# Redesigning a nanobody against a bacterial carrier domain-containing protein

The starting nanobody gripped its target, a bacterial carrier domain-containing protein, mainly through two loops. CDR3 set Leu103 and Phe104 against the target's Trp33, while CDR2 made polar contacts with target Asp63, Glu66 and Gln69. All structures and binding effects here were computed, not measured.

Target: MIFEKLLTVFREVFLDEDLQIDGSTTAQDIPGWDSFVHVTLMVKVEETFGVQFDDDEIGGLADVGELQQLIAGKLG

Starting nanobody: QVQLVESGGGLVQAGGSLRLSCAASGFTFSEYKKAWYRQAPGKEREWVAAISGISGSTRYADSVKGRFTISRDNAKNTVYLQMNSLKPEDTAVYYCNVRTGWLFIPGDDYWGQGTQVTVSA

Co-folded model of the target and the binder:
Amino acid sequence: MIFEKLLTVFREVFLDEDLQIDGSTTAQDIPGWDSFVHVTLMVKVEETFGVQFDDDEIGGLADVGELQQLIAGKLG
Amino acid sequence: QVQLVESGGGLVQAGGSLRLSCAASGFTFSEYKKAWYRQAPGKEREWVAAISGISGSTRYADSVKGRFTISRDNAKNTVYLQMNSLKPEDTAVYYCNVRTGWLFIPGDDYWGQGTQVTVSA
Repeated sequence: MIFEKLLTVFREVFLDEDLQIDGSTTAQDIPGWDSFVHVTLMVKVEETFGVQFDDDEIGGLADVGELQQLIAGKLG
Repeated sequence: QVQLVESGGGLVQAGGSLRLSCAASGFTFSEYKKAWYRQAPGKEREWVAAISGISGSTRYADSVKGRFTISRDNAKNTVYLQMNSLKPEDTAVYYCNVRTGWLFIPGDDYWGQGTQVTVSA
């Protein structure tokens, strides 16, 4: 559930309905992931799940899998 | 010179277990994310498991959840993959990966040469 929604958000933000991600994905794996896209992505994730992130929480994430775990913890 | 060396692969019957190891030399990877990937013949490389360096948090591909466990021993500069309840579908070359970057901040990728795991029916 969380991962499927994350995939949808990523596809919308990167404008790529065929985009593939997994729990180990980071920005270096996706062409076009710059600071502007990053901000857009985080806002969209917050809206989609109804959560808020601190800068410290985001800065410490290793990959999409940790983002998923952080979301799960906030919904919990 | 940075090197990652996998070991522990082999031939095993379905239902069996194997433990893979990946030892690093030329750098200390305690603070970096470690991961295992695999590539079966004719397929693209796929992510299997990861463990974060600082937090030690773990995550797994759906296909291996409940069967595989990633762990690390920072004193030995080594990451492990315990593979239980093996299936023929797990047959692949398994690769160790260390990534020094973060979700948004690019870093380096280091890869081992791989170790073969073959699971017979």

Numbering runs sequentially along each chain. Every replacement was in the nanobody, and each design was compared with the baseline, the best design up to that point.

## Lysine 33 to asparagine, tryptophan 102 to tyrosine, aspartate 109 to glutamate

This design was predicted to strengthen binding and became the baseline. In CDR3, Tyr102 kept tryptophan's contact with target Gly60 and added Leu61. However, CDR1's Asn33 gave up lysine's bonds to target Ser24 and Asp63, and Glu109 brought a like charge near target Asp29. These mixed changes did not clearly explain the gain.

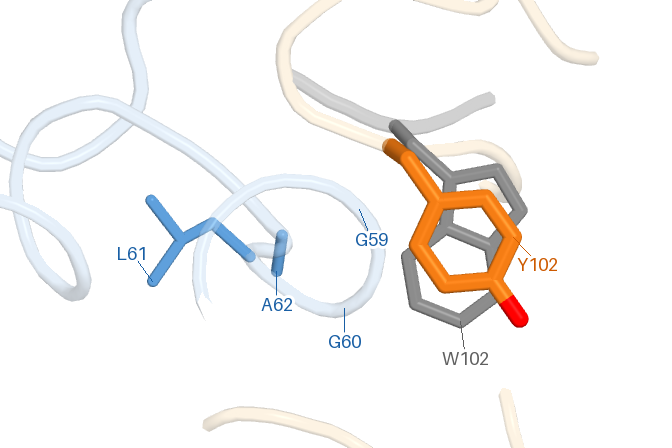
Tryptophan 102 to tyrosine beside target Gly60 and Leu61, with the old side chain gray, the new orange and target residues blue. Only one of the repeated predictions is pictured each time, with dashes for its possible hydrogen bonds; the text follows the consensus of the predictions, so the two can differ.

## Serine 55 to lysine, arginine 59 to asparagine, leucine 103 to asparagine

Predicted binding weakened sharply, and no reliable pose emerged. Ser55 had hydrogen-bonded to target Glu66, Arg59 had formed a salt bridge with target Asp63, and Leu103 had nestled against target Trp33, Leu61 and Val64. Polar asparagine probably suited that greasy patch poorly, though any of the three could have been responsible.

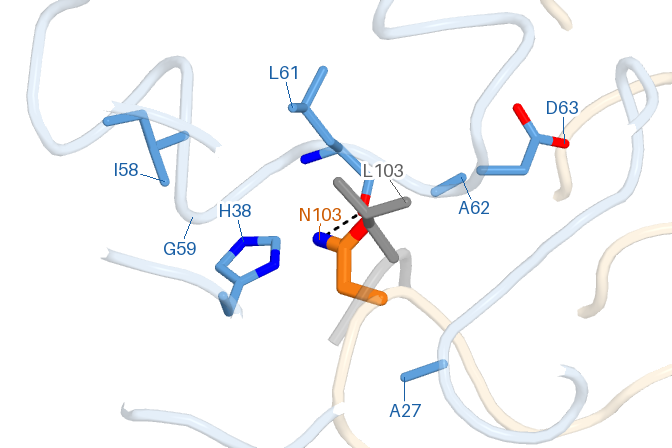
Leucine 103 to asparagine, with target Ala27, His38 and Leu61.

## Serine 52 to glycine, arginine 59 to phenylalanine

The modelled interface deteriorated badly, leaving the nanobody's placement uncertain. Glycine lacks the hydroxyl that Ser52 had offered target Glu66, and phenylalanine cannot replace arginine's salt bridge to Asp63. This acidic surface probably needed polar partners.

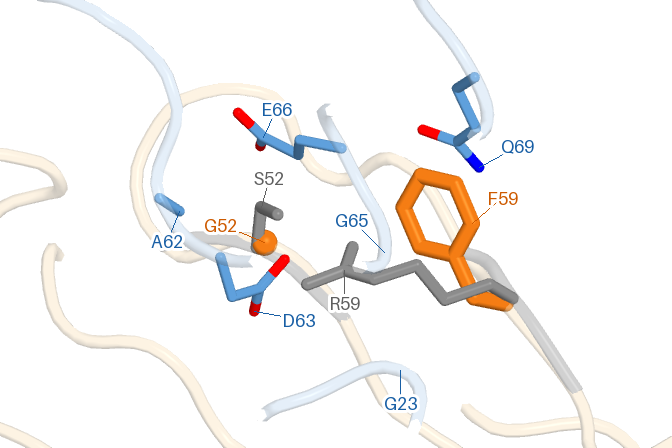
Serine 52 to glycine and arginine 59 to phenylalanine, overlaid on the baseline pose near target Asp63 and Glu66.

## Alanine 50 to methionine, threonine 58 to isoleucine, tyrosine 102 to tryptophan

A large loss of binding was predicted, with no dependable pose. In CDR2, Ala50 had grazed target Ser24, and Thr58 had bonded to target Gln69 through its backbone. Tryptophan had already fitted at 102 in the starting design, so crowding by methionine or a disturbed CDR2 seemed likelier causes.

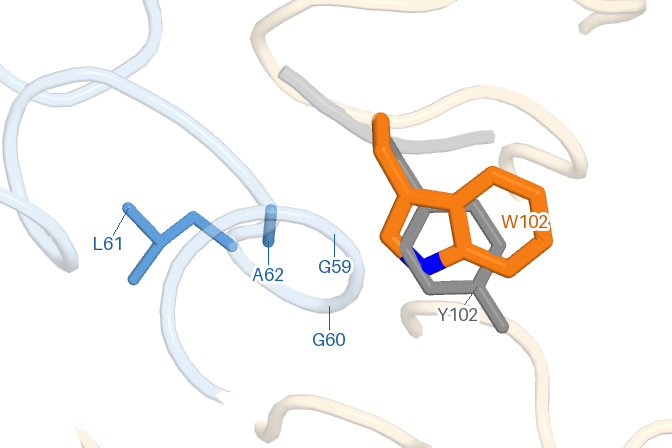
Tyrosine 102 to tryptophan, with target Gly60 and Leu61.

## Alanine 35 to proline, serine 55 to aspartate, leucine 103 to glutamate, proline 106 to leucine

These replacements were predicted to weaken binding greatly and yielded no convincing pose. Asp55 and Glu103 would put negative charge near target Glu66 and the hydrophobic patch, respectively. The proline changes may also have strained the backbone where Ala35 had brushed target Ser24 and Pro106 had rested on Gln28.

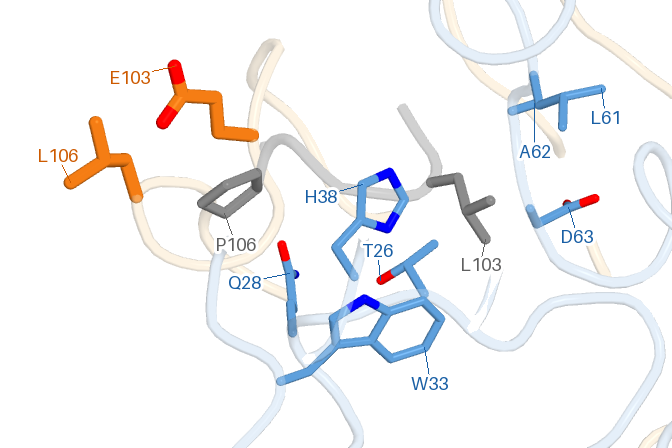
Leucine 103 to glutamate and proline 106 to leucine, overlaid on the baseline pose near target Gln28, Trp33 and Leu61.

## Alanine 35 to tyrosine, serine 55 to proline, leucine 103 to phenylalanine, phenylalanine 104 to isoleucine

The modelled interface deteriorated markedly. Tyr35 gained a hydrogen bond to target Asp63, but Ser52 and position 55 both lost theirs to Glu66. Phe103 reached target His38 and Leu67 while dropping the backbone bond to Ala62, and Ile104 left target Asp34 and Ser35. The lost bonds may have outweighed the new contacts.

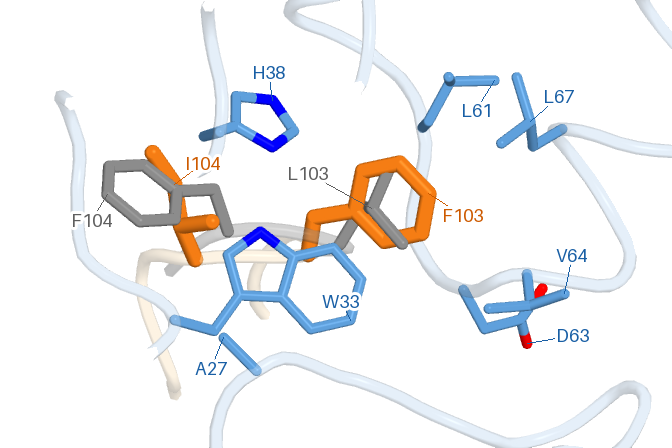
Leucine 103 to phenylalanine and phenylalanine 104 to isoleucine, with target Trp33, His38 and Leu67.

## Serine 57 to asparagine, leucine 103 to phenylalanine

Binding was predicted to weaken. CDR2's Asn57 kept serine's bond to target Gln69 and added Glu66, while Phe103 retained its backbone bonds and reached target His38, Met42 and Leu67. Yet Ser55 let go of target Glu66, and Arg59 of Gly23. Bulkier side chains may have nudged the loops out of place.

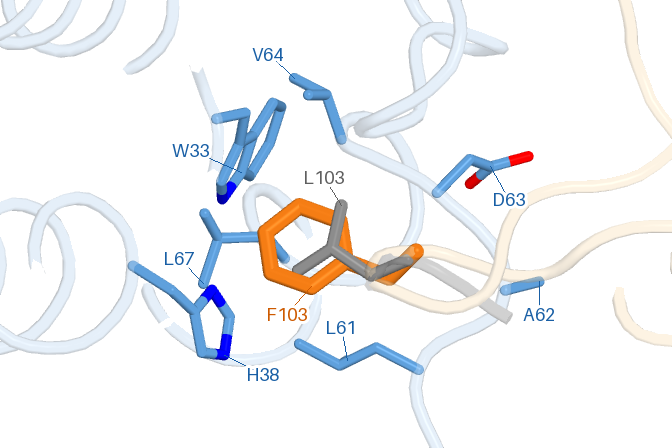
Leucine 103 to phenylalanine among target Trp33, His38, Val64 and Leu67.

## Threonine 58 to histidine, tyrosine 102 to arginine, phenylalanine 104 to leucine, glycine 107 to glutamate

Predicted binding fell steeply. His58 preserved the backbone bond to target Gln69, but Arg102 only skimmed the surface and Leu104 lost target Trp33. Glu107 gave up glycine's backbone bond to target Gln28, perhaps because that part of CDR3 needed glycine's flexibility.

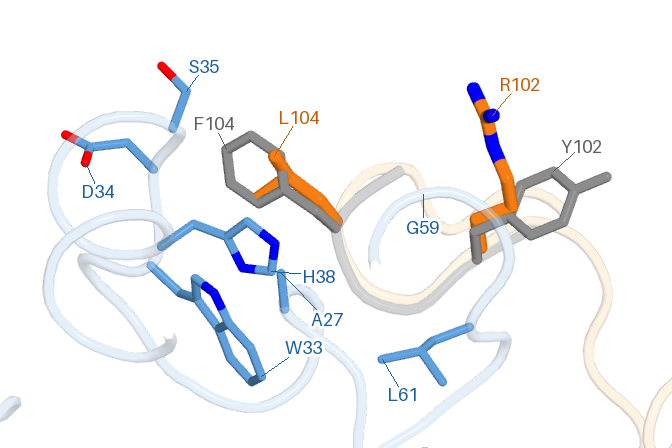
Tyrosine 102 to arginine and phenylalanine 104 to leucine, with target Trp33, His38 and Leu61.

## Tyrosine 102 to glycine, glutamate 109 to aspartate

This pair was predicted to weaken binding substantially. Gly102 kept only faint contacts around target Leu61, while Asp109 eased the like-charge approach to target Asp29. Elsewhere, hydrogen bonds to target Gly23 and Gln69 vanished. Glycine may have loosened CDR3, but neither replacement was tested alone.

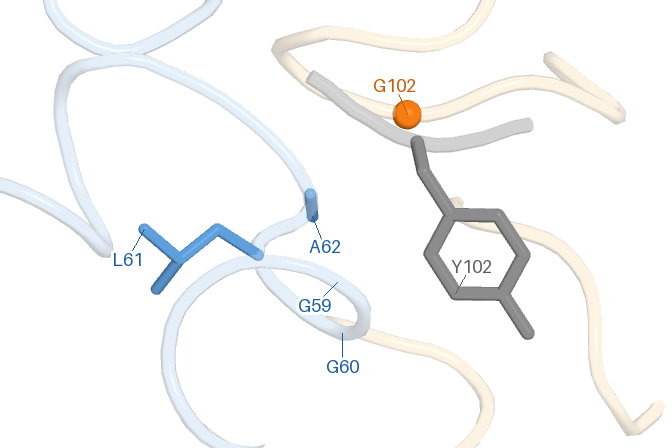
Tyrosine 102 to glycine beside target Gly60 and Leu61.

## Alanine 50 to lysine, serine 52 to tyrosine, phenylalanine 104 to tyrosine

The modelled interface became much worse. Lys50 and Tyr52 both bonded to target Asp63, and Tyr104 added a bond to the backbone of target Ser35. However, positions 52, 55 and 57 lost their hydrogen bonds to target Glu66 and Gln69, suggesting that the larger residues displaced CDR2.

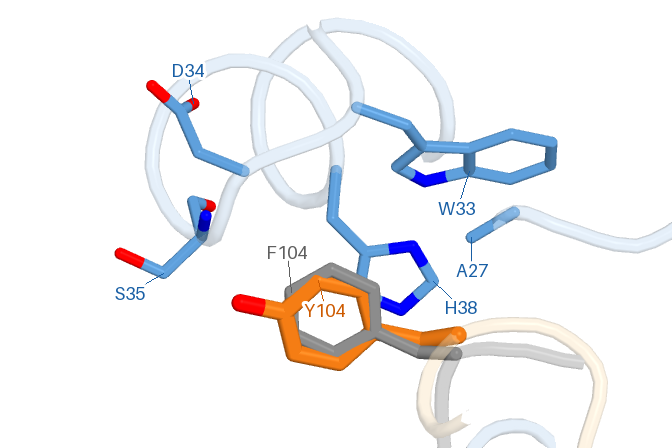
Phenylalanine 104 to tyrosine, with target Trp33, Ser35 and His38.

## Tyrosine 102 to threonine, phenylalanine 104 to aspartate

The modelled interface improved, making this design the baseline. Thr102 made only light contacts, and Asp104 kept just target His38 from phenylalanine's broader footprint. Meanwhile, Leu103 gained contact with target His38, and framework Tyr37 bonded to target Asp22. Neither aromatic ring was essential, and smaller neighbors may have let Leu103 settle better.

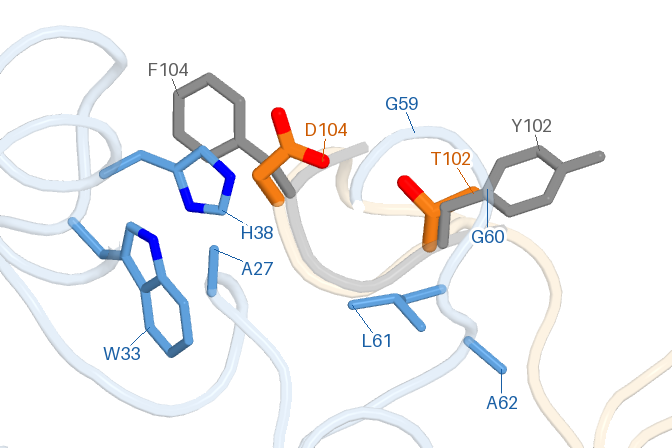
Tyrosine 102 to threonine and phenylalanine 104 to aspartate, with target Trp33, His38 and Leu61.

## Alanine 50 to tyrosine, threonine 58 to valine

Binding was predicted to weaken drastically, with no trustworthy pose. Valine could in principle keep Thr58's backbone bond to target Gln69. Tyrosine was therefore the stronger suspect, since it put a large ring where alanine had sat beside target Ser24.

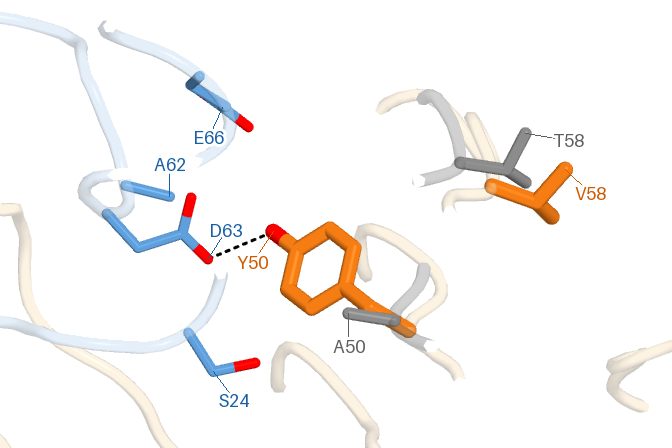
Alanine 50 to tyrosine and threonine 58 to valine, with target Ser24, Asp63 and Glu66.

## Alanine 50 to proline, serine 52 to arginine, arginine 99 to lysine, leucine 103 to glycine

Predicted binding dropped far below the baseline, and the pose was unresolved. Glycine removed leucine's hydrophobic anchor, while lysine probably could not reproduce Arg99's bonding to target Ser24, Thr26 and Asp29. Pro50 and Arg52 may also have distorted CDR2 near target Glu66.

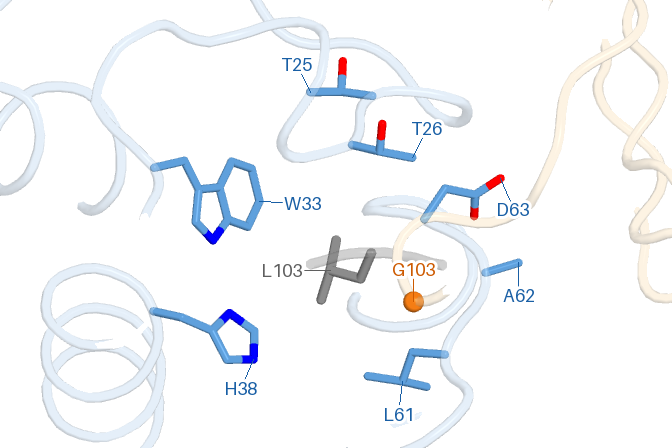
Leucine 103 to glycine, overlaid on the baseline pose near target Trp33, His38 and Leu61.

## Threonine 102 to aspartate, leucine 103 to arginine

The modelled interface deteriorated severely and could not be placed with confidence. Thr102 had contributed little direct contact, whereas Leu103 had lain against target Trp33, Leu61 and Val64. Forcing a charge into that patch was the likelier problem.

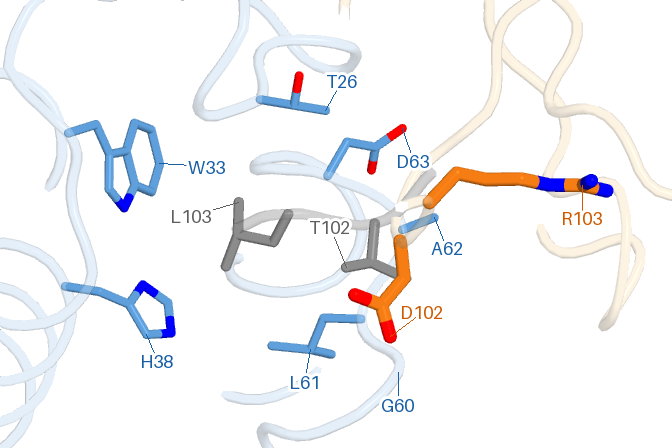
Threonine 102 to aspartate and leucine 103 to arginine, overlaid on the baseline pose near target Trp33 and Leu61.

## Threonine 28 to serine, phenylalanine 29 to serine, threonine 100 to aspartate, isoleucine 105 to arginine

These replacements were predicted to strengthen binding and entered the baseline. CDR1 positions 28 and 29 had no lasting target contact before or after. In CDR3, Asp100 lost a faint touch on target Gln28 and Arg105 gained one on Ala27, while Arg99 lost its bond to target Thr26. The contacts did not explain the improvement.

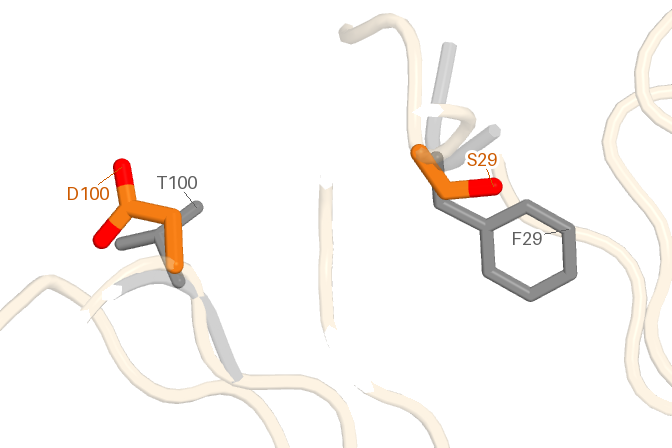
Threonine 100 to aspartate and phenylalanine 29 to serine, with no target residue close enough to draw.

## Serine 52 to leucine, arginine 59 to threonine, arginine 105 to valine, proline 106 to isoleucine

A steep loss of binding was predicted, without a credible pose. Leu52 and Thr59 removed the groups that had bonded to target Glu66 and Asp63, a plausible cause. Arg105 had hardly touched the target, but replacing Pro106 may have reshaped CDR3 over target Gln28.

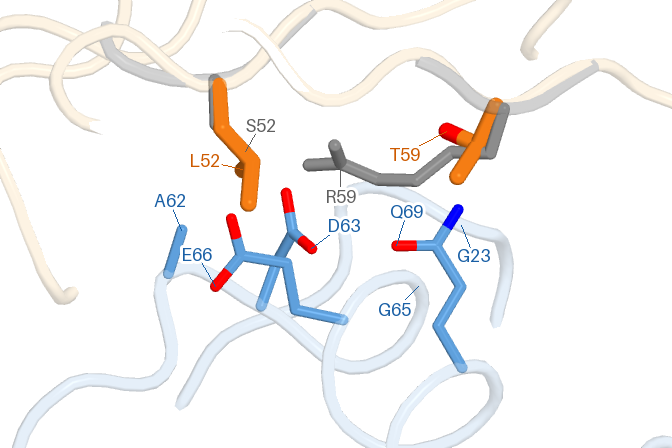
Serine 52 to leucine and arginine 59 to threonine, overlaid on the baseline pose near target Asp63 and Glu66.

## The best design and what the target wants

The best design carried Ser28, Ser29, Asn33, Asp100, Thr102, Asp104, Arg105 and Glu109. Its interface was confidently modelled, and its predicted binding was far stronger than the starting nanobody's.

Final nanobody: QVQLVESGGGLVQAGGSLRLSCAASGFSSSEYNKAWYRQAPGKEREWVAAISGISGSTRYADSVKGRFTISRDNAKNTVYLQMNSLKPEDTAVYYCNVRDGTLDRPGDEYWGQGTQVTVSA

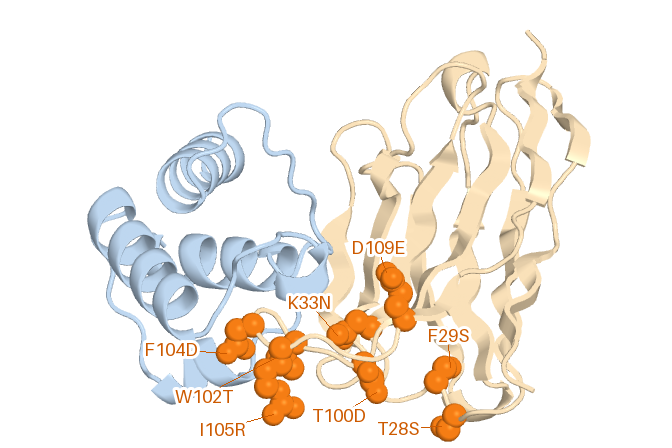
The final complex, with the target pale blue, the nanobody pale orange and changed side chains as orange spheres.

Replacements always came in groups, so single-position lessons remain inferences. The predictions favored leucine at 103, packed against target Trp33, His38, Leu61 and Val64, with backbone bonds to target Ala27, Leu61 and Ala62. Its neighbors at 102 and 104 could be small and polar.

They also favored small hydroxyl side chains at 52, 55 and 57 facing target Glu66, and Thr58 with its backbone bonded to target Gln69. Arg59 and Arg99 supplied positive charge for target Asp63 and Asp29, respectively. Framework Trp47 covered target Asp22 through Ser24, while Pro106 and Gly107 fitted against target Gln28.

The predictions argued against bulk at 50 and 52, removing Arg59, and placing charged, polar, tiny or aromatic residues at 103. New contacts did not pay off in designs that lost CDR2's existing hydrogen bonds.